# Mutating a minibinder against a Microbacteriaceae protein

The target is a pyridoxamine 5'-phosphate oxidase N-terminal domain-containing protein from Microbacteriaceae.

Target sequence, possibly one domain of the protein: MLPALSDIAEREYVLLTTFRRTGVPVATPVWIVRDGEHLLITTGADSGKVKRLRHTARITLAPCDARGRVTEDIEPVAAIAIVDASGPTMERVDRALAGKYGLKHKMIRASQRLKRTTSGSVALVVT

Starting binder sequence: QSLSTQEAVDFYFFRLRELVDDGASEESIEALLSVIRDFFKDDPASFRRVVRLFEEMLRERRQ

Modelled complex:
């Protein structure tokens, strides 16, 4: 794993930029975890992030605060994100999120179980 | 072990934004707001802070 991606893996919030087919950037703050030589992000299966990644796997990552503000003078890290909905990957990302984010992860899971309609989740595998 | 007030405000705002970014229904967003209001029922100022941040985010997206 590149040193810049390894640094990103340790950040609480990361600004993920995906791109429309036209090249227009769309930035969203996400949680991120390390999985060996890759990073993992979880997102909704029907999210704009997933739709955009079908056109291009190119992304950038930058550390941010919970509000999505980039306050550090760090060049965004270029990477590739592949959508993976497989059971083993989803189990690994859920376990890693629980380890890194603890109570906040439990709070998210509790609220998701209370929803009348549950959106499926997928992993983004980042290299 | 437990979240500070500021951490909880930031976390719940992040969660609301994530739902909007993922295209969640109004019902899902209202359900999360209800959870947040209950969490802050003894600290209504913090709940209002989360709501202000969320409303500002929505206005920015519409402009």
């Amino acid at each position: 794993m590149l040193p810049a991606l390894s640094d990103i893996a340790e950040r609480e919030y990361v600004l993920l930029t995906t791109f429309r087919r036209t090249g227009v950037p769309v930035a969203t703050p996400v949680w991120i975890v390390r999985d060996g030589e890759h990073l993992l992000i979880t997102t909704g299966a029907d999210s704009g992030k997933v739709k955009r990644l079908r056109h291009t796997a190119r992304i950038t990552l930058a550390p941010c605060d919970a509000r999505g503000r980039v306050t550090e003078d760090i060049e965004p890290v270029a990477a590739i994100a592949i959508v993976d909905a497989s059971g083993p990957t989803m189990e690994r990302v859920d376990r890693a999120l629980a380890g890194k984010y603890g109570l906040k992860h439990k709070m998210i899971r509790a609220s998701q179980r209370l929803k009348r309609t549950t959106s499926g989740s997928v992993a983004l595998v980042v290299t | 072990q437990s979240l500070s007030t500021q951490e909880a405000v930031d976390f719940y705002f992040f969660r609301l934004r994530e739902l909007v970014d993922d295209g969640a229904s109004e019902e899902s967003i209202e359900a999360l707001l209800s959870v947040i209001r209950d969490f802050f029922k003894d600290d209504p100022a913090s709940f209002r802070r989360v709501v202000r941040l969320f409303e500002e985010m929505l206005r920015e997206r519409r402009q």

All structures here are computed, and the effects on binding are predictions that no experiment has checked.

## The middle of the first helix

What happens when the binder's Tyr12, which rests against the target's Met107, is mutated to Arg? Predicted binding is greatly reduced relative to the starting design, which serves as the baseline until a candidate improves on it. The candidate cannot be placed reliably on the target, so its contacts are unknown. A charged side chain is probably a poor substitute for a ring lying against methionine.

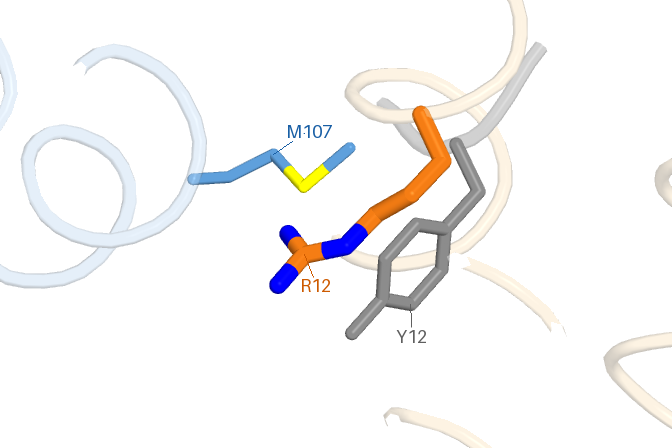
Tyr12 to Arg beside Met107, with the old side chain in gray, the new one in orange and the target's residue in blue. These views use one predicted model apiece and draw its polar contacts as dashes; only those that persist from model to model count as bonds in the text.

The binder's Phe14 nestles among the target's Tyr13, Pro29, Val30 and Trp31, so how does Phe14 to Leu fare? It is predicted to weaken binding sharply, and again no dependable pose emerges. Leucine is nonpolar but smaller and branched, and this patch may need a broad, flat ring.

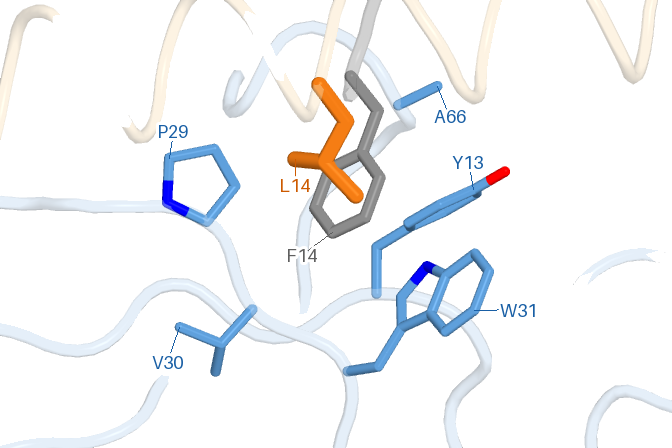
Phe14 to Leu, with the target's Tyr13, Pro29, Val30 and Trp31.

What does Phe14 to Met do at the same patch? The predicted effect is strongly negative, and the binder's position is uncertain here too. Methionine's flexibility apparently cannot make up for the missing ring.

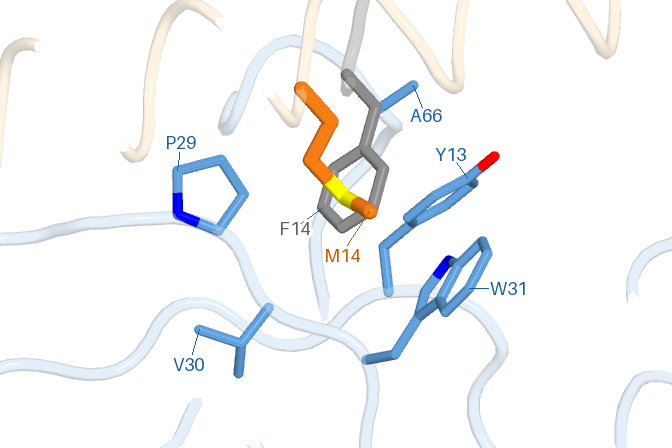
Phe14 to Met, with the target's Tyr13, Pro29, Val30 and Trp31.

## The far end of the first helix

The binder's Glu18 only grazes the target's Thr42, so what follows from Glu18 to Gln? Predicted binding is greatly improved, and this candidate becomes the baseline. Gln18 itself just brushes the target's Pro29, but its neighbors gain contacts. The binder's Arg17 adds a hydrogen bond to the backbone of the target's Ala27, and the binder's Asp22 settles against the target's Thr43 and Gly44. The binder's Arg15 also no longer sits close to the like charge of the target's Lys115. Burying a charge without a partner is costly, so a neutral amide may let the helix seat better.

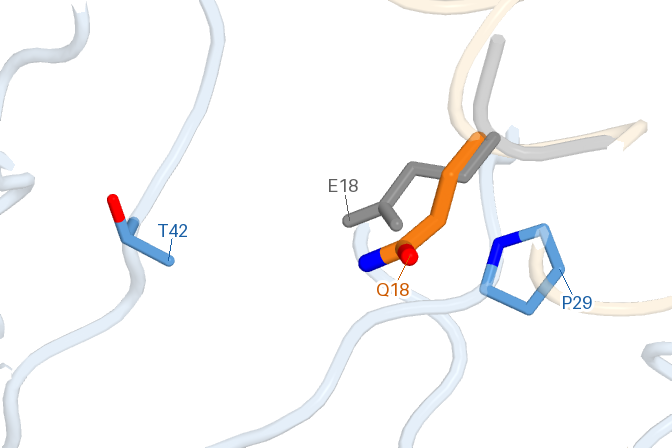
Glu18 to Gln, with the target's Pro29 and Thr42.

On the target, the binder's Asp22 hydrogen bonds to Thr43 and the Gly44 backbone, touches Ser47 and forms a salt bridge with Lys49. What is the effect of Asp22 to Gln? It is predicted to weaken binding. The binder shifts, and Gln22 keeps only its contact with Thr43, while the binder's Asp21 takes over the salt bridge. The longer, neutral side chain seems unable to reproduce aspartate's polar bonds.

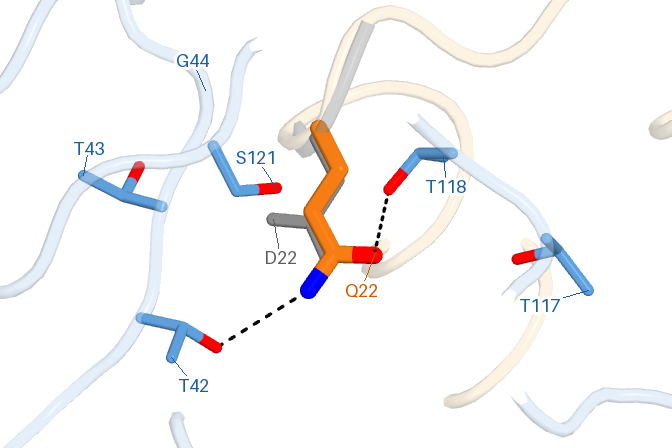
Asp22 to Gln near the target's Thr42, Thr43 and Gly44, with the old binder laid onto the new pose.

The binder's Arg17 lies against the target's Pro29 and hydrogen bonds to the backbone at Ala27 and Arg67, so how does Arg17 to Glu compare? The predicted effect is negative. Glu17 still touches Pro29, but the hydrogen bonds disappear. Arginine can donate hydrogen bonds to backbone carbonyls and a carboxylate cannot, which likely explains the loss.

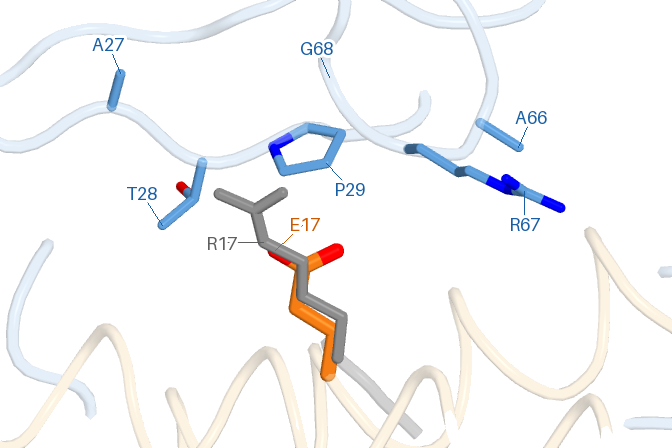
Arg17 to Glu, with the target's Ala27, Pro29 and Arg67.

What about Asp22 to Glu, which lengthens the binder's acidic side chain beside the target's Thr43 and Lys49? Predicted binding is reduced. Glu22 still lies against Thr43, Gly44 and Ser47, yet forms neither the hydrogen bonds nor the salt bridge. Charge alone appears insufficient, since the extra methylene probably carries the carboxylate out of position.

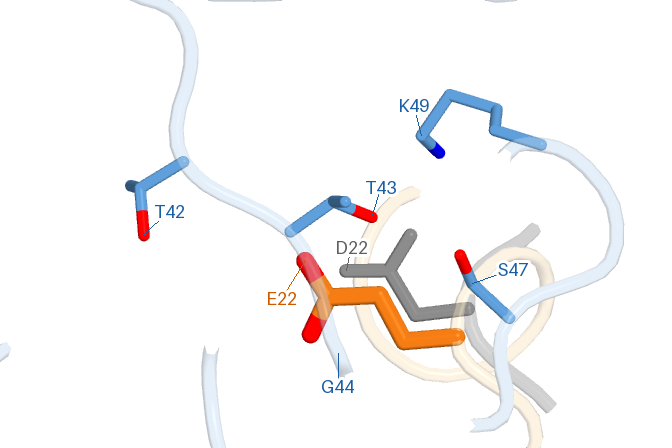
Asp22 to Glu, with the target's Thr43, Gly44, Ser47 and Lys49.

## Around the target's Trp31 and Ile108

How does Phe14 to Tyr change the binder's fit among the target's Tyr13, Pro29, Val30 and Trp31? This mutation is predicted to weaken binding. Tyr14 keeps those contacts and adds a hydrogen bond to the Trp31 backbone, but the binder's Asp10 loses its salt bridge to the target's Arg67, and the binder's Asp22 lies less closely against the target's Thr43. Making room for the hydroxyl may cost more than the new bond returns.

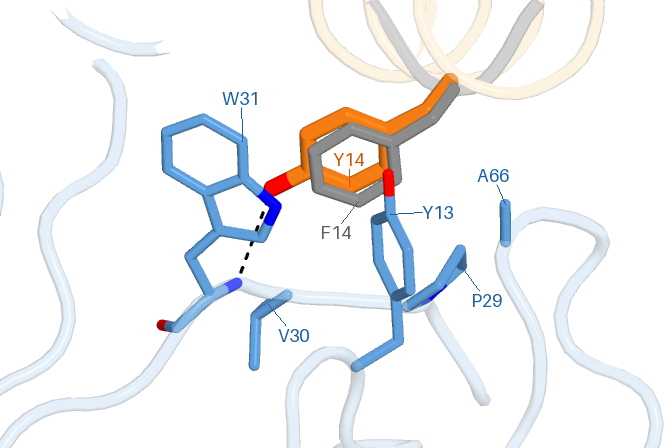
Phe14 to Tyr, with the target's Tyr13, Pro29, Val30 and Trp31.

The binder's Phe11 sits among the target's Trp31, Lys104, Met107 and Ile108, so what does Phe11 to Leu do? Predicted binding is improved, and Leu11 joins Gln18 in the baseline. Leucine touches the same residues, and the binder's Phe39 comes into contact with the target's Met107, although the salt bridge from the binder's Asp10 drops out of this model. The smaller side chain may allow a snugger fit against the target's helix.

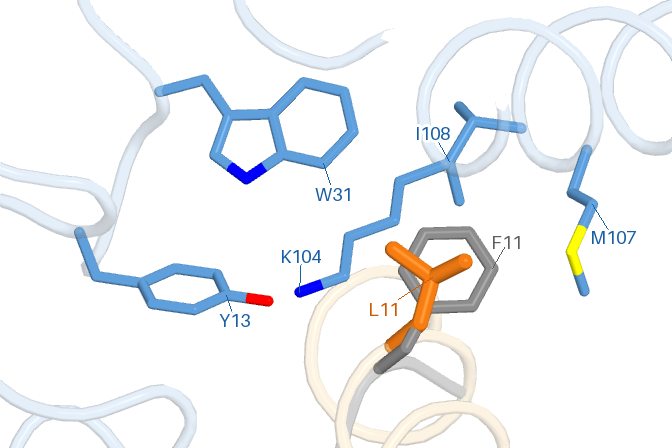
Phe11 to Leu, with the target's Trp31, Lys104, Met107 and Ile108.

On the binder's second helix, Leu32 hardly reaches the target's Ser111. What comes of Leu32 to Met? The predicted effect is positive, so Met32 is carried forward as well. It makes firm contact with Ser111, and the binder's Arg15 gains a hydrogen bond to the backbone of the target's Ile108. The binder's Val35 trades the target's Leu114 for Ala110, while the binder's Asp22 loses touch with the target's Ser47. Methionine's longer, unbranched chain plausibly spans a gap that leucine leaves open.

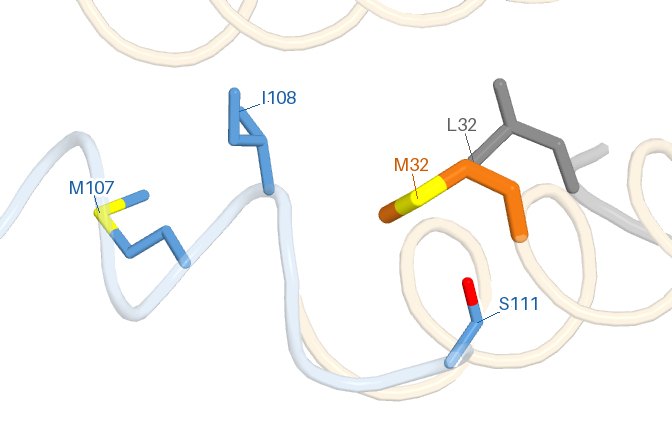
Leu32 to Met, with the target's Met107, Ile108 and Ser111.

With the binder's Arg15 lying against the target's Ile108 and bonded to its backbone, how does Arg15 to His perform? It is predicted to weaken binding. His15 touches Ile108 and also the target's Gln112, but the hydrogen bond is gone, as is the one from the binder's Arg17 to the target's Ala27. Histidine is probably too short to reach the backbone as arginine does.

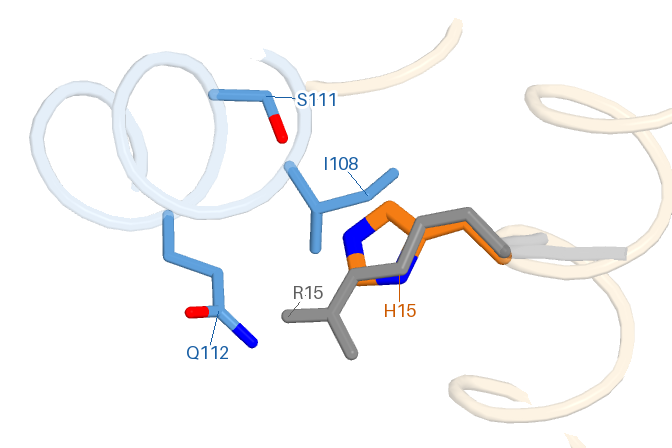
Arg15 to His, with the target's Ile108, Ser111 and Gln112.

With Leu11 and Met32 in the binder, what does Phe14 to Tyr do at the patch around the target's Pro29 and Trp31? Predicted binding is again reduced. Tyr14 bonds to the Trp31 backbone as before, but the binder's Arg15 loses its hydrogen bond, and its Asp22 and Val35 lose close contact with the target's Thr43 and Ala110, respectively. In both backgrounds, the hydroxyl seems to disturb the fit elsewhere.

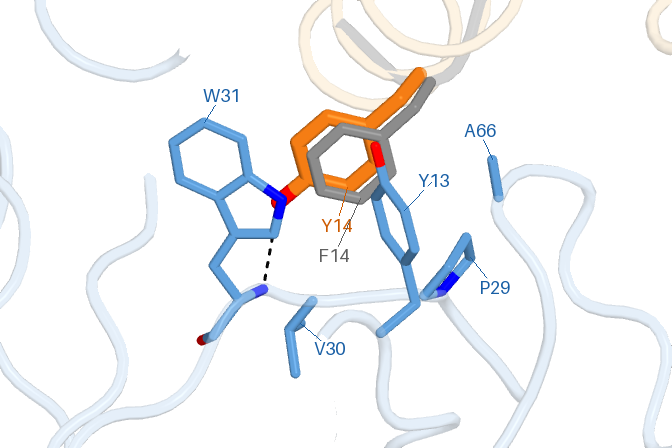
Phe14 to Tyr in the binder carrying Leu11 and Met32, with the target's Tyr13, Pro29, Val30 and Trp31.

## Along the first helix and beyond the contact surface

What if the binder's Arg17, which links the target's backbone at Ala27 and Arg67 while touching Pro29, is mutated to Met? The predicted effect is negative. Met17 lies against Pro29 and Arg67 without hydrogen bonding, and the binder's Arg15 loses its backbone bond too. Taken with the glutamate candidate, this suggests that the position needs arginine's hydrogen-bond donors as well as its length.

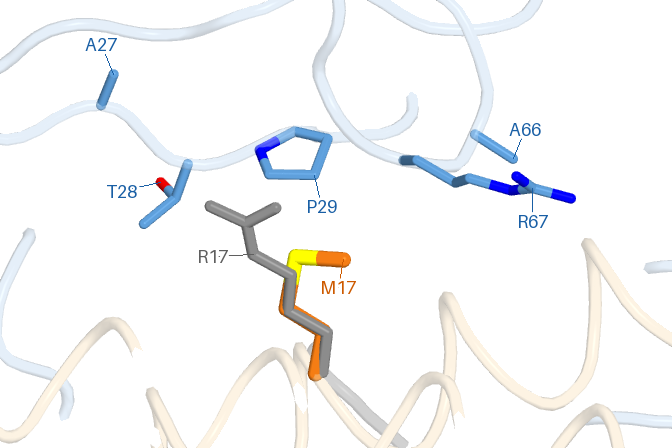
Arg17 to Met, with the target's Ala27, Pro29 and Arg67.

The binder's Ser2 lies in the N-terminal loop and makes no lasting contact with the target, so what does Ser2 to Asn do? Predicted binding is essentially unchanged, and the baseline keeps serine. Asn2 finds no regular partner either. The neighboring Leu3 loses contact with the target's Leu103, apparently at little cost.

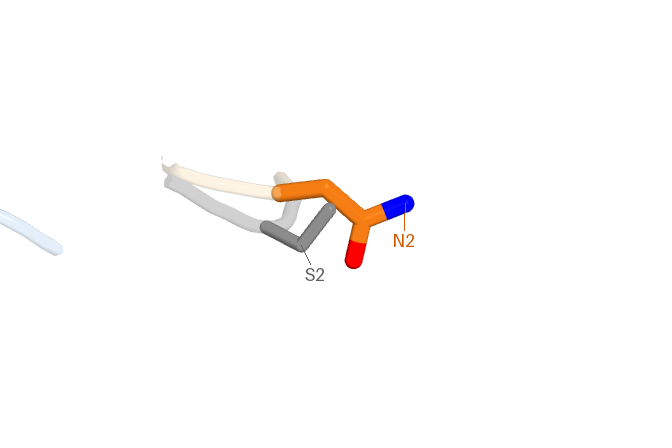
Ser2 to Asn, with no target residue close enough to be drawn.

How does Asp22 to His fare, given that the binder's aspartate bonds to the target's Thr43 and Lys49? It is predicted to weaken binding severely. His22 touches the target's Thr42, Thr43 and Gly44 and hydrogen bonds to Ser121, but loses aspartate's bonds. The whole binder shifts, and its Leu3 leaves the target's Leu103, Lys104 and Met107. Accommodating a bulky ring here likely disrupts even distant contacts.

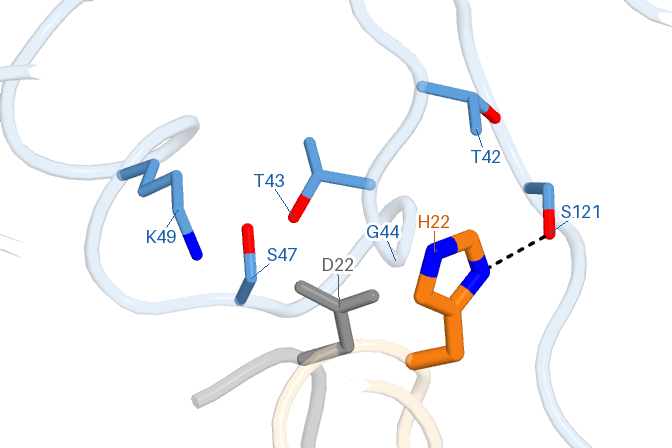
Asp22 to His, with the target's Thr43, Gly44, Lys49 and Ser121.

In the present baseline, the binder's Phe14 still covers the target's Tyr13, Pro29, Val30 and Trp31. What does Phe14 to Met do in this setting? Predicted binding is greatly reduced. This time a pose is available, in which Met14 misses Val30 and the binder's Arg15 loses its backbone bond. New hydrogen bonds from the binder's Gln18 and Asp21 do not compensate. Across the substitutions tried, the patch seems to prefer a full ring with no polar tip.

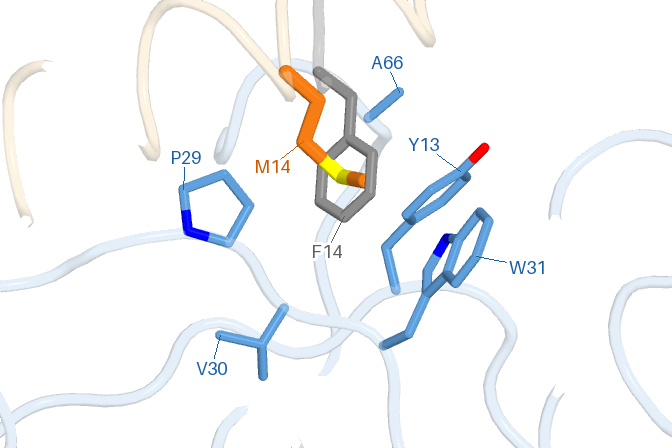
Phe14 to Met in the binder carrying Gln18, Leu11 and Met32, with the target's Tyr13, Pro29, Val30 and Trp31.

What is the effect of Glu27 to Ile, at a position on the binder's second helix with no persistent target contact? The predicted effect is about neutral, and the mutation is not kept. Ile27 also stays clear of the target, which probably explains why swapping a charge for a nonpolar group matters so little.

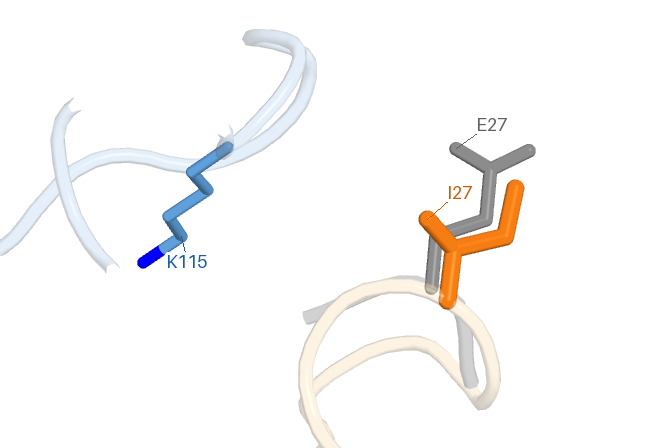
Glu27 to Ile, with the target's Lys115.

The binder's Asp21 rests against the target's Thr28, so what follows from Asp21 to Pro? Predicted binding drops steeply. The binder shifts, leaving Pro21 only faint contacts with the target's Val26, Thr28, Gly48 and Arg52, and the binder's Asp22 and Arg15 lose their hydrogen bonds. Proline lacks the backbone NH that a helix relies on, so it may distort the turn that positions Asp22.

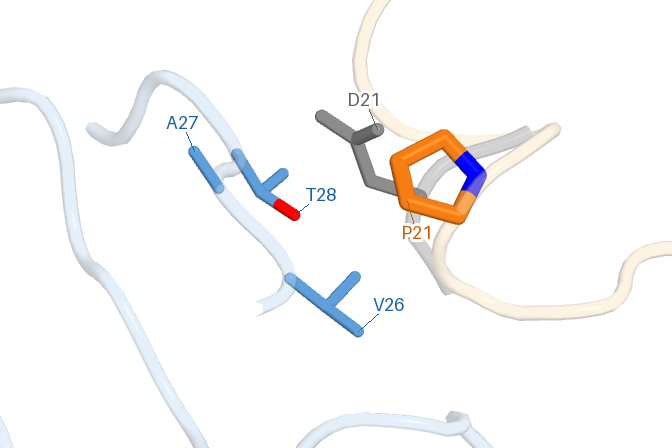
Asp21 to Pro near the target's Val26, Ala27 and Thr28, with the old binder laid onto the new pose.

What does Asp22 to Ile do where the binder meets the target's Thr43, Gly44 and Lys49? It is predicted to weaken binding. Ile22 touches Thr43 and Gly44 but can form neither a side-chain hydrogen bond nor a salt bridge. Every replacement tried here loses both interactions, which points to a need for aspartate's particular length and charge.

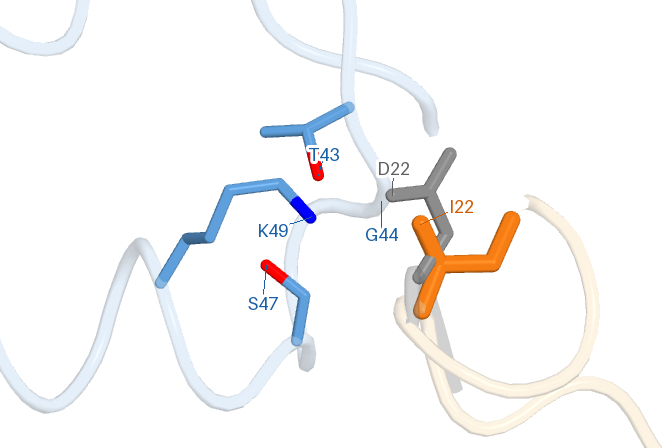
Asp22 to Ile, with the target's Thr43, Gly44 and Lys49.

## What the target wants from a binder

The best design overall carries Phe11 to Leu, Glu18 to Gln and Leu32 to Met. It has a confidently modeled interface and is predicted to bind far better than the starting design.

Final binder sequence: QSLSTQEAVDLYFFRLRQLVDDGASEESIEAMLSVIRDFFKDDPASFRRVVRLFEEMLRERRQ

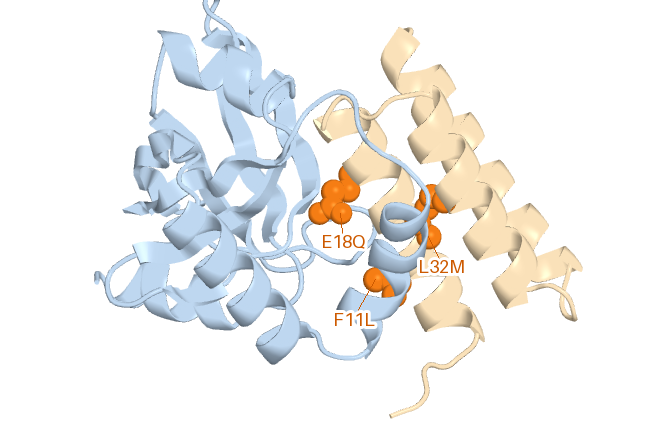
The final complex, with the target in pale blue, the binder in pale orange and the side chains that differ from the start as orange spheres.

The predictions favor a first helix with a well-fitted nonpolar center. The binder needs phenylalanine at position 14 for the patch formed by the target's Tyr13, Pro29, Val30 and Trp31. Leucine does better than phenylalanine at position 11, between the target's Trp31 and Ile108, and tyrosine is preferred to arginine at position 12, against the target's Met107. On the second helix, methionine at position 32 reaches the target's Ser111.

Around that center, the predictions favor precisely placed polar groups. The binder's Arg15 and Arg17 donate hydrogen bonds to the target's backbone, and its short, acidic Asp22 engages the target's Thr43 and Lys49. Position 18 does much better with neutral glutamine than with glutamate. Positions 2 and 27 lie off the interface and tolerate the mutations tried.

The predictions argue against shrinking the ring at position 14 or adding a hydroxyl to it, giving up either arginine's backbone bonds, and placing proline at position 21. They also disfavor longer, bulkier or nonpolar side chains at position 22. A new contact is of little use when it comes at the expense of these anchors.